Engineer: The target is a GNAT superfamily N-acetyltransferase from Nocardioides daedukensis: MTVGTAGNPAGIPGFPDAVASLAGAGDMEEFARLQWRAFEPALHEPLEVLTQDVLGATTWLVRDSGRLVGSVRCEVHGEFAHLSLVMVEPDLQGRGVGRWLVGHAEEMAPPQVTAYQLFTAAGNVAFYAGLGYVAEGERETLSSVVRMGKDR

The starting binder is a nanobody, numbered sequentially along its chain: QVQLQESGGGLVQAGGSLRLSCAASRSDYKIIAMNWYRQPPGMQRELVATIVFYDGAAYADSVKGRFTISRDRARNTVYLQMNSLKPEDTGVYYCNADAIEKETGGFEEYWGQGTQVTVSS

Computed backbone of the complex, before any changes:
Amino acid sequence: MTVGTAGNPAGIPGFPDAVASLAGAGDMEEFARLQWRAFEPALHEPLEVLTQDVLGATTWLVRDSGRLVGSVRCEVHGEFAHLSLVMVEPDLQGRGVGRWLVGHAEEMAPPQVTAYQLFTAAGNVAFYAGLGYVAEGERETLSSVVRMGKDR
Amino acid sequence: QVQLQESGGGLVQAGGSLRLSCAASRSDYKIIAMNWYRQPPGMQRELVATIVFYDGAAYADSVKGRFTISRDRARNTVYLQMNSLKPEDTGVYYCNADAIEKETGGFEEYWGQGTQVTVSS
């Protein structure tokens, strides 16, 4: 069981002071505030719920000069890694943090993982397609929720 | 397996409100998205609202601003709050879940039996 690790330089272009680490209990109040800024109110979750989900999975954080600016949550089920809570501080979006986080979670996934999967809003499909994810399934769509997958 | 049980349907006057519930059984599956469909009289079933855990909610254009999907994690239940109801909202409302099997990552879809909503003028 992992409780937050000391951060390592992330190597994100444009963010020379960015540090990546595993989420721990001490991060959770700041994590919840990021979730509340990054998602519309209908999707907000209480701190207790976020804590259970974040600490019950492998969750990577990025801090820039001590400020939590991004996350990715990775749950392993058999040979699949399911990604969720892919978040970037709103004022820093579009600058490569999210791309780095997803790539980092993919790289750090345990050896038995052969594929990644996620659900995302339709507006984010191009972002994940640019990372090699492919839309899967024949769901009737609101043009808003897409299941996507990628082989390792 | 996931079992889904809808409730909260009924008869309501136009302009009124209803709250639908969809309770999911606990199982070896992890639910990752919950969806509400409806089937109007004599029409095909249509997607109304969806919520993906932590990743988004979406609504059909015909219900935006009037319907809200939400989740109660403790009760393993998803709700559809339906306000400002119109006669054209009449139909059978179905709950649907997208789930992965916890041990294998296998993906499955599950359906409830439906609950009737009737909006009178």
């Amino acid at each position: 069981m992992t409780v937050g690790t000391a951060g390592n330089p992330a190597g994100i272009p444009g963010f020379p002071d960015a540090v990546a680490s595993l989420a721990g209990a001490g991060d959770m109040e700041e994590f919840a505030r990021l979730q509340w800024r990054a998602f519309e109110p209908a999707l907000h979750e209480p701190l207790e719920v976020l804590t259970q989900d974040v600490l019950g999975a492998t969750t990577w954080l990025v801090r820039d000069s001590g400020r939590l600016v991004g996350s990715v949550r990775c749950e392993v089920h058999g040979e699949f890694a399911h990604l969720s809570l892919v978040m970037v501080e709103p004022d820093l979006q579009g600058r490569g943090v999210g791309r780095w986080l997803v790539g980092h979670a993919e790289e750090m996934a345990p050896p038995q993982v052969t594929a990644y999967q996620l659900f995302t809003a339709a507006g984010n499909v191009a972002f994940y397609a640019g990372l090699g994810y492919v839309a899967e399934g024949e769901r009737e769509t609101l043009s808003s929720v897409v299941r996507m997958g990628k082989d390792r | 397996q996931v079992q889904l049980q809808e409730s909260g349907g009924g008869l309501v006057q136009a302009g009124g409100s209803l709250r639908l519930s969809c309770a999911a059984s606990r199982s070896d599956y992890k639910i990752i998205a919950m969806n509400w469909y409806r089937q109007p009289p004599g029409m095909q079933r249509e997607l109304v609202a969806t919520i993906v855990f932590y990743d988004g909610a979406a609504y059909a254009d015909s219900v935006k601003g009037r319907f809200t999907i939400s989740r109660d994690r403790a009760r393993n239940t998803v709700y559809l709050q339906m306000n400002s109801l119109k006669p054209e909202d009449t139909g059978v409302y179905y709950c649907n879940a997208d789930a992965i099997e916890k041990e294998t990552g296998g993906f499955e879809e599950y359906w409830g039996q439906g609950t009737q909503v009737t909006v009178s003028s």

Where do they meet?

Analyst: In the model, CDR2 lies against target L43, L50 and D53 on helices and E45 and L85 in loops. CDR1 and CDR3 cover target strand residues H77, H82, F119 and R147, with CDR3 also reaching R139. All structures and binding outcomes here come from computation, not measurement.

Engineer: What does Y54I/I100L/E109A do?

Analyst: It is predicted to bind far more weakly, so the start remains the parent sequence. Y54 in CDR2 packs against target E45, L50, D53 and L85 and hydrogen-bonds to D53. In CDR3, I100 rests on target H77 and H82, and E109 pairs with R139. The edits remove a ring, reshape an aliphatic side chain and delete a charge. No reliable pose emerges, and no single edit can be blamed.

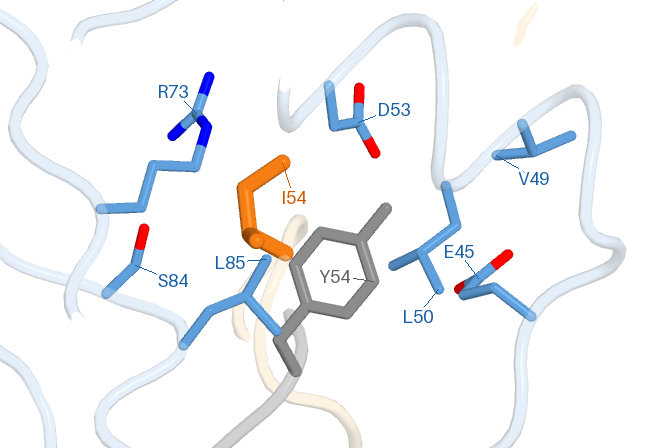
Y54I near target E45, L50, D53 and L85, with the old side chain gray, the new one orange and target residues blue. Dashes in these pictures mark polar contacts in a single prediction; the discussion ignores those that don't recur across predictions.

Engineer: And A57V, in CDR2?

Analyst: It is predicted to bind more tightly and becomes the parent sequence. Alanine only grazes target E40 and L43, whereas valine packs against both. Nearby, Y54 gains a backbone hydrogen bond with target L85, and D55 engages T120 and the A121 backbone. The branched side chain probably fills spare room and settles the loop.

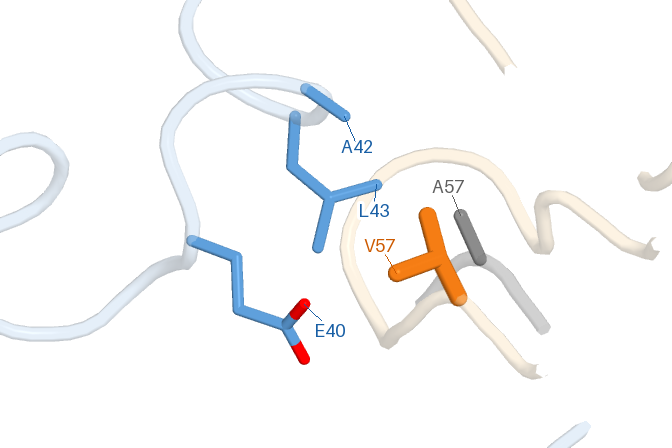
A57V beside target E40, A42 and L43.

Engineer: How does F107E fare in CDR3?

Analyst: It is computed to be unfavorable and is dropped. Phenylalanine packs on target Q117, F119 and R147. Glutamate still touches Q117 and F119, adding a hydrogen bond to Q117 and a salt bridge with R147, but sits near the like-charged E136. Binder D55 also loses target T120 and A121. The new polar contacts apparently do not repay the loss of the ring.

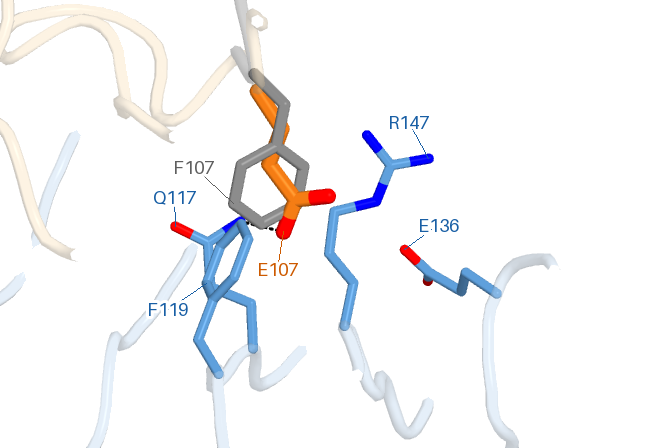
F107E among target Q117, F119, E136 and R147.

Engineer: What about G105I, in the same loop?

Analyst: The prediction is much weaker binding, so glycine stays. Its backbone hydrogen-bonds to target Q117, while isoleucine loses that bond and merely brushes E79 and F80. Binder D98 and I100 gain contacts, but CDR2 loses some with target L43, A121 and V145, suggesting that the disturbance spreads.

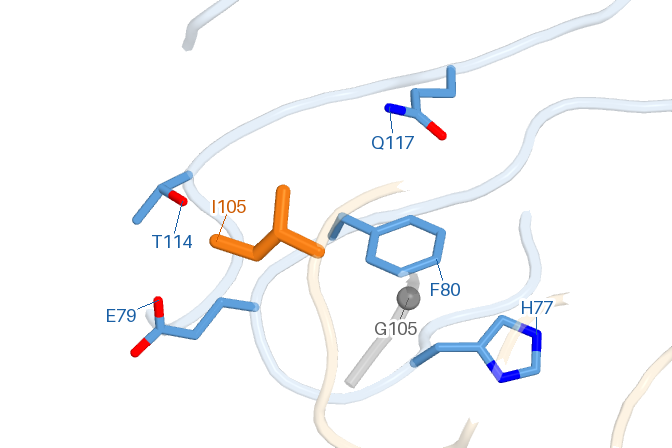
G105I near target H77, E79, F80 and Q117.

Engineer: And G105K?

Analyst: This is predicted to be strongly deleterious and is not kept. Lysine hardly reaches target F80, and the Q117 bond disappears. So do the backbone bond between binder E103 and target G78 and the D55 contacts with target T120 and A121.

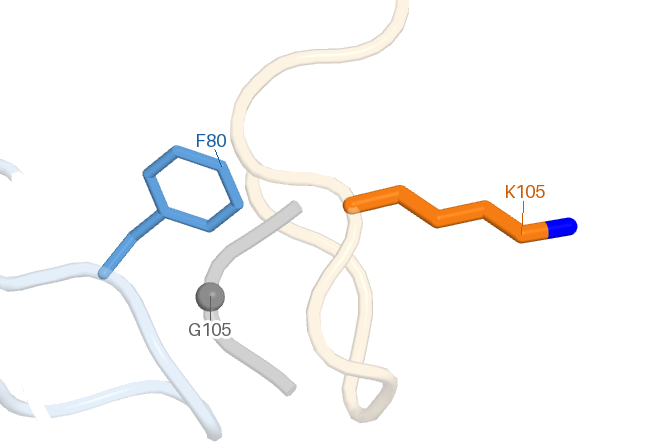
G105K near target F80, with the old binder laid onto the new pose.

Engineer: What happens with G105P?

Analyst: It is computed to be highly unfavorable, leaving the parent sequence unchanged. Proline packs on target F80 but gives up the Q117 bond. Despite new contacts from binder D55 and F107, hydrogen bonds to target G78, L85 and R139 vanish. The loop may need a backbone shape that glycine adopts most easily.

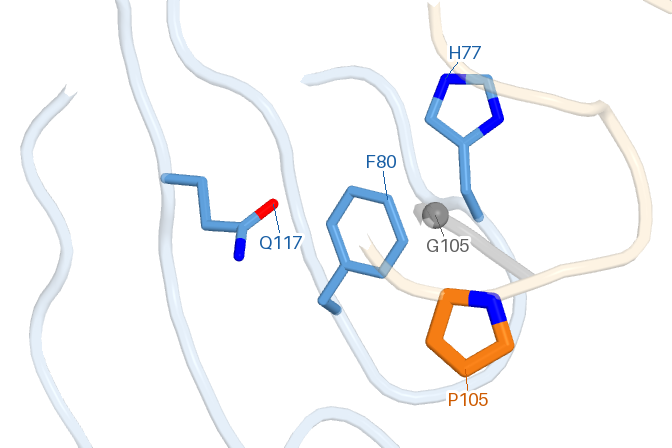
G105P beside target H77, F80 and Q117.

Engineer: What does G56S do in CDR2?

Analyst: It is predicted to be beneficial and joins A57V in the parent sequence. Glycine barely meets target L43, while serine hydrogen-bonds to the backbone of target A121. Framework Y37 loses its bond to target R139, but a small polar side chain seems to suit this spot enough to compensate.

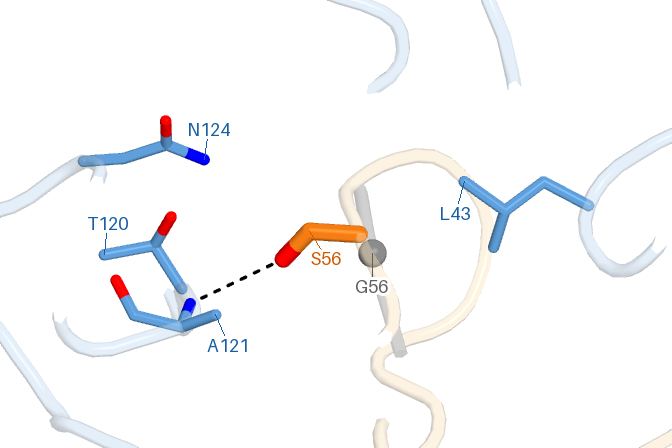
G56S near target L43, T120, A121 and N124.

Engineer: And serine in CDR3, with G105S?

Analyst: That design is predicted to bind more weakly and is set aside. In this parent sequence, G105 only skims target H77, F80 and Q117. Serine packs on F80, yet binder E103 loses its backbone bond with target G78. Even a small side chain costs something, which points to loop shape more than to the Q117 bond alone.

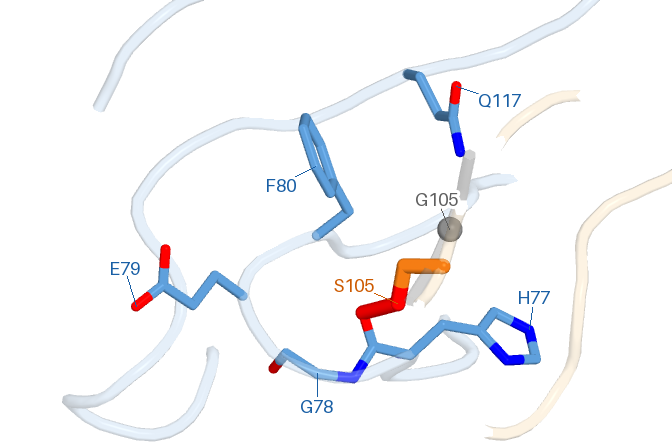
G105S near target H77, G78, F80 and Q117.

Engineer: How about E109D?

Analyst: It is predicted to be neutral, so glutamate stays. In this parent sequence, E109 in CDR3 makes no stable contact, and the shorter aspartate scarcely touches target R139. Binder Y37 regains its bond to R139 without a clear benefit.

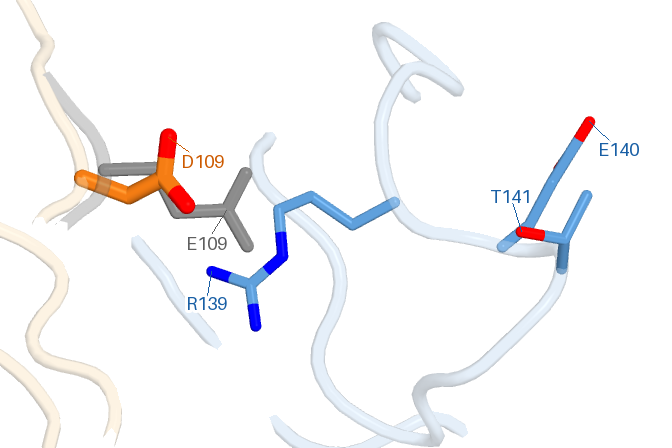
E109D near target R139, E140 and T141.

Engineer: What comes of I32V/A58I/F107Y?

Analyst: Together they are predicted to bind more tightly, and all three enter the parent sequence. V32 in CDR1 keeps the packing on target H82 and F119, and Y107 keeps a ring against F119 and R147. In CDR2, I58 packs on target A121 and S144, which alanine hardly reaches. Binder S56 switches from target A121 to N124, and T50 loses V145. The added bulk at 58 is a plausible cause, but its effect is not isolated.

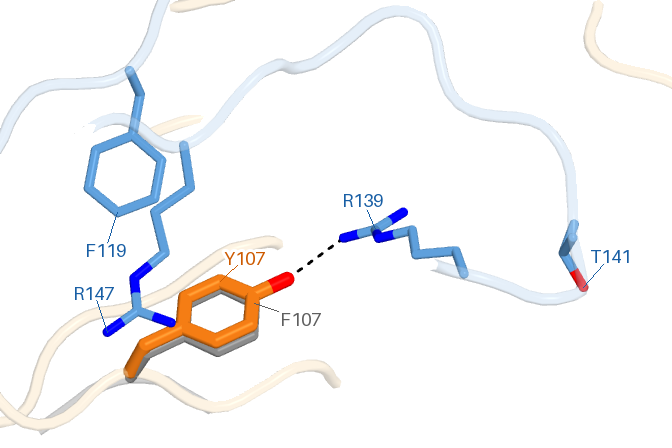
F107Y among target F119, R139, T141 and R147.

Engineer: And V32I/I58A/I100T?

Analyst: This combination is computed to be unfavorable and is discarded. I32 touches the same residues as valine, while A58 gives up the packing on target A121 and S144. I100 spans target H77, H82 and F119, but the smaller, more polar threonine retains only F119. Binder G105 loses its bond to target Q117, though CDR2 gains contacts elsewhere. Lost packing at 58, 100 or both could explain the result.

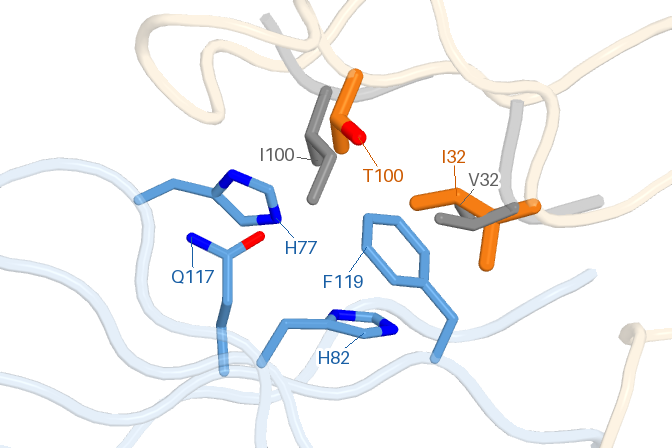
I100T and V32I near target H77, H82, Q117 and F119.

Engineer: Does E103D change anything?

Analyst: Predicted binding is about the same, and the edit is not adopted. Both acids bond to target G78 backbone to backbone, so side-chain length probably matters little at this CDR3 position.

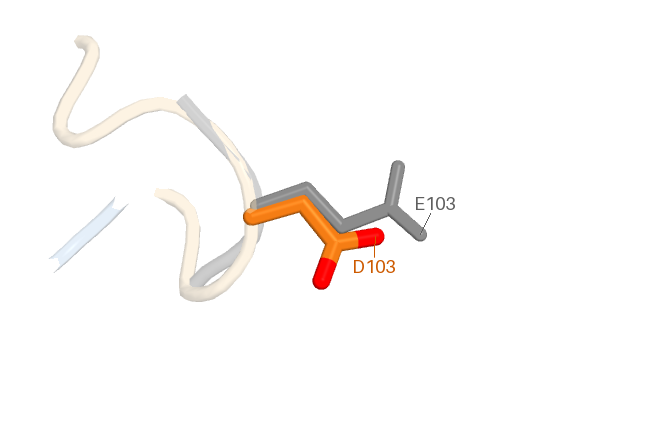
E103D, with no target residue close enough to be drawn.

Engineer: What about A33Q/N35H/D55G?

Analyst: It is predicted to bind much more weakly and is not carried forward. In CDR1, position 33 trades packing on target V145 for F119, and position 35 loses its faint touch on V145. D55 packs on and hydrogen-bonds to target T120, whereas glycine only grazes F39 and L43. Binder V52 loses target F119 and T120, and S56 loses N124. CDR2 appears to loosen, though either CDR1 edit could contribute.

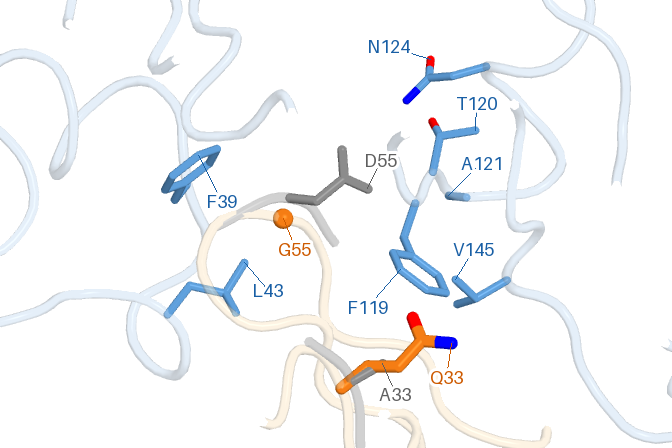
D55G and A33Q near target F39, L43, F119, T120 and V145.

Engineer: How does Y54F compare?

Analyst: It is predicted to be neutral, and tyrosine stays. Phenylalanine packs on target E45, D53, S84 and L85, but loses L50 and the hydrogen bonds to D53 and L85. Binder S56 loses target N124, while framework R73 gains a salt bridge with target E45. The hydroxyl looks dispensable when the ring remains.

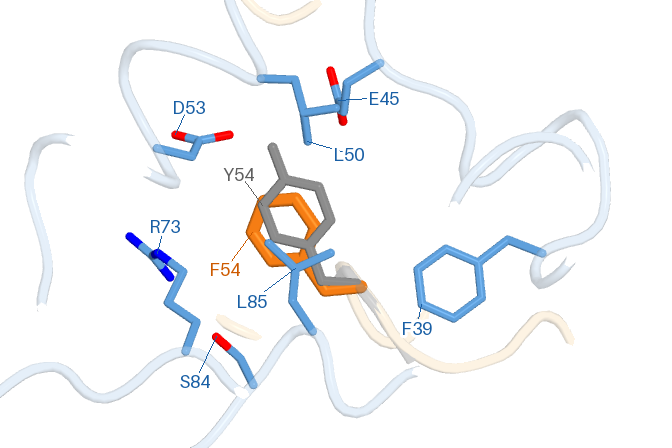
Y54F among target E45, L50, D53, S84 and L85.

Engineer: And D55E?

Analyst: No clear change in binding is predicted, so aspartate remains. Glutamate keeps the packing and hydrogen bond with target T120 and also bonds to N124. Binder V52, Y54 and S56 each give up a contact, which may cancel that gain.

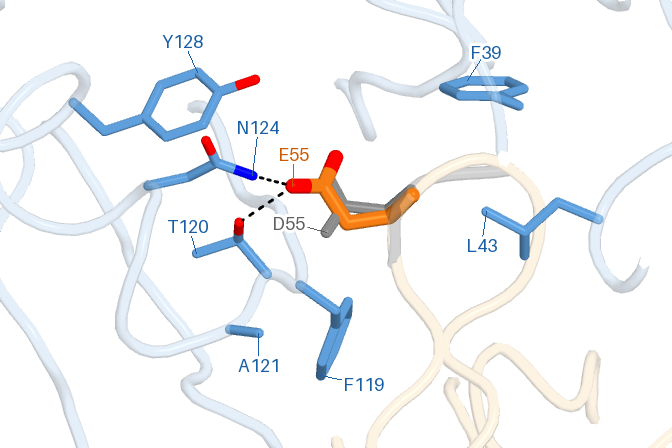
D55E near target T120, A121, N124 and Y128.

Engineer: What does K30R do in CDR1?

Analyst: Its predicted effect is neutral, and the parent sequence stands. Either side chain forms a salt bridge with target E75 while lying near the like-charged target R73. Binder V57 and W111 gain packing and Y54 loses its backbone bond, with no net advantage.

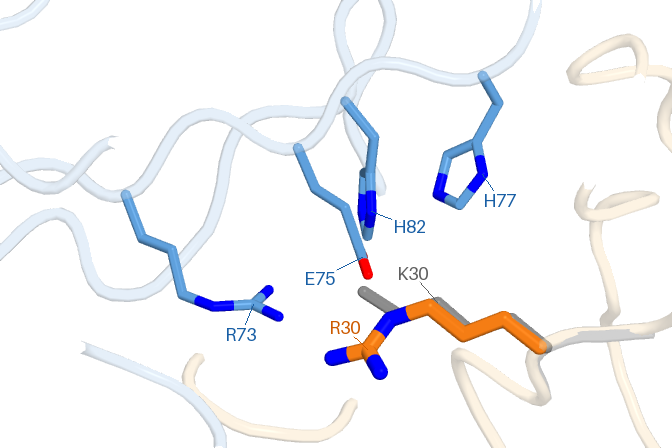
K30R beside target R73, E75, H77 and H82.

Engineer: And K102A, in CDR3?

Analyst: It is computed to make little difference and is not retained. Alanine preserves the backbone hydrogen bond to target H77, so the lysine side chain seems to contribute little.

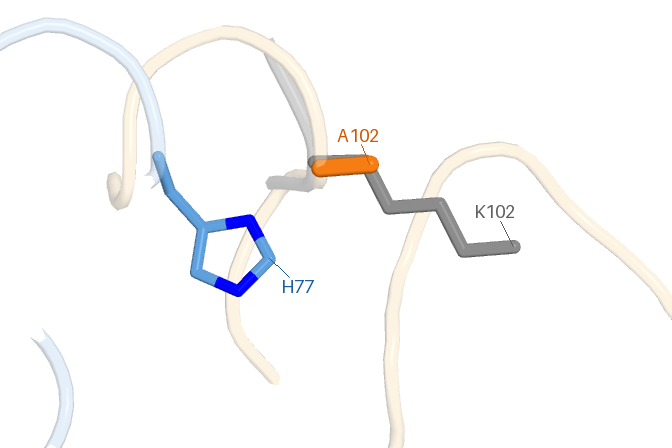
K102A beside target H77.

Engineer: Which design is best overall?

Analyst: I32V/G56S/A57V/A58I/F107Y is predicted to bind far more tightly than the start, with a confidently modelled interface. Its sequence is: QVQLQESGGGLVQAGGSLRLSCAASRSDYKIVAMNWYRQPPGMQRELVATIVFYDSVIYADSVKGRFTISRDRARNTVYLQMNSLKPEDTGVYYCNADAIEKETGGYEEYWGQGTQVTVSS

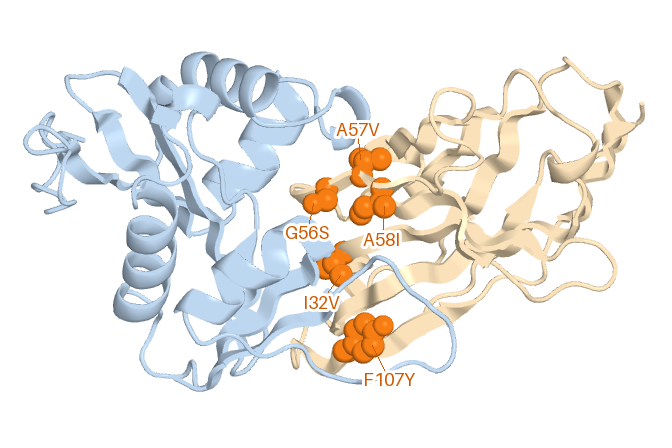
The final complex, with the target pale blue, the binder pale orange and side chains that differ from the start as orange spheres.

Engineer: What does this target want from a binder?

Analyst: The predictions favor a closely fitted CDR2: an aromatic ring at 54 against target D53 and L85, either acid at 55 for T120, serine at 56 near A121 and N124, and valine at 57 on L43. Isoleucine at 58 and 100 also looks useful, though that evidence comes from combined edits.

Around target F119, they favor aliphatic packing from binder 32 and 100 and an aromatic ring at 107. Salt bridges border the modelled site, joining binder K30 to target E75, framework R71 and R73 to target E45 and D53, and binder D98 and E109 to target R139. Binder 102 and 103 contact the target through their backbones and tolerate the edits tried.

The predictions argue against trading the ring at 107 for an acid, and against combinations that strip side-chain contacts from 54, 55 or 58. Most consistently, they favor keeping glycine at 105, where every replacement tried is predicted to weaken binding.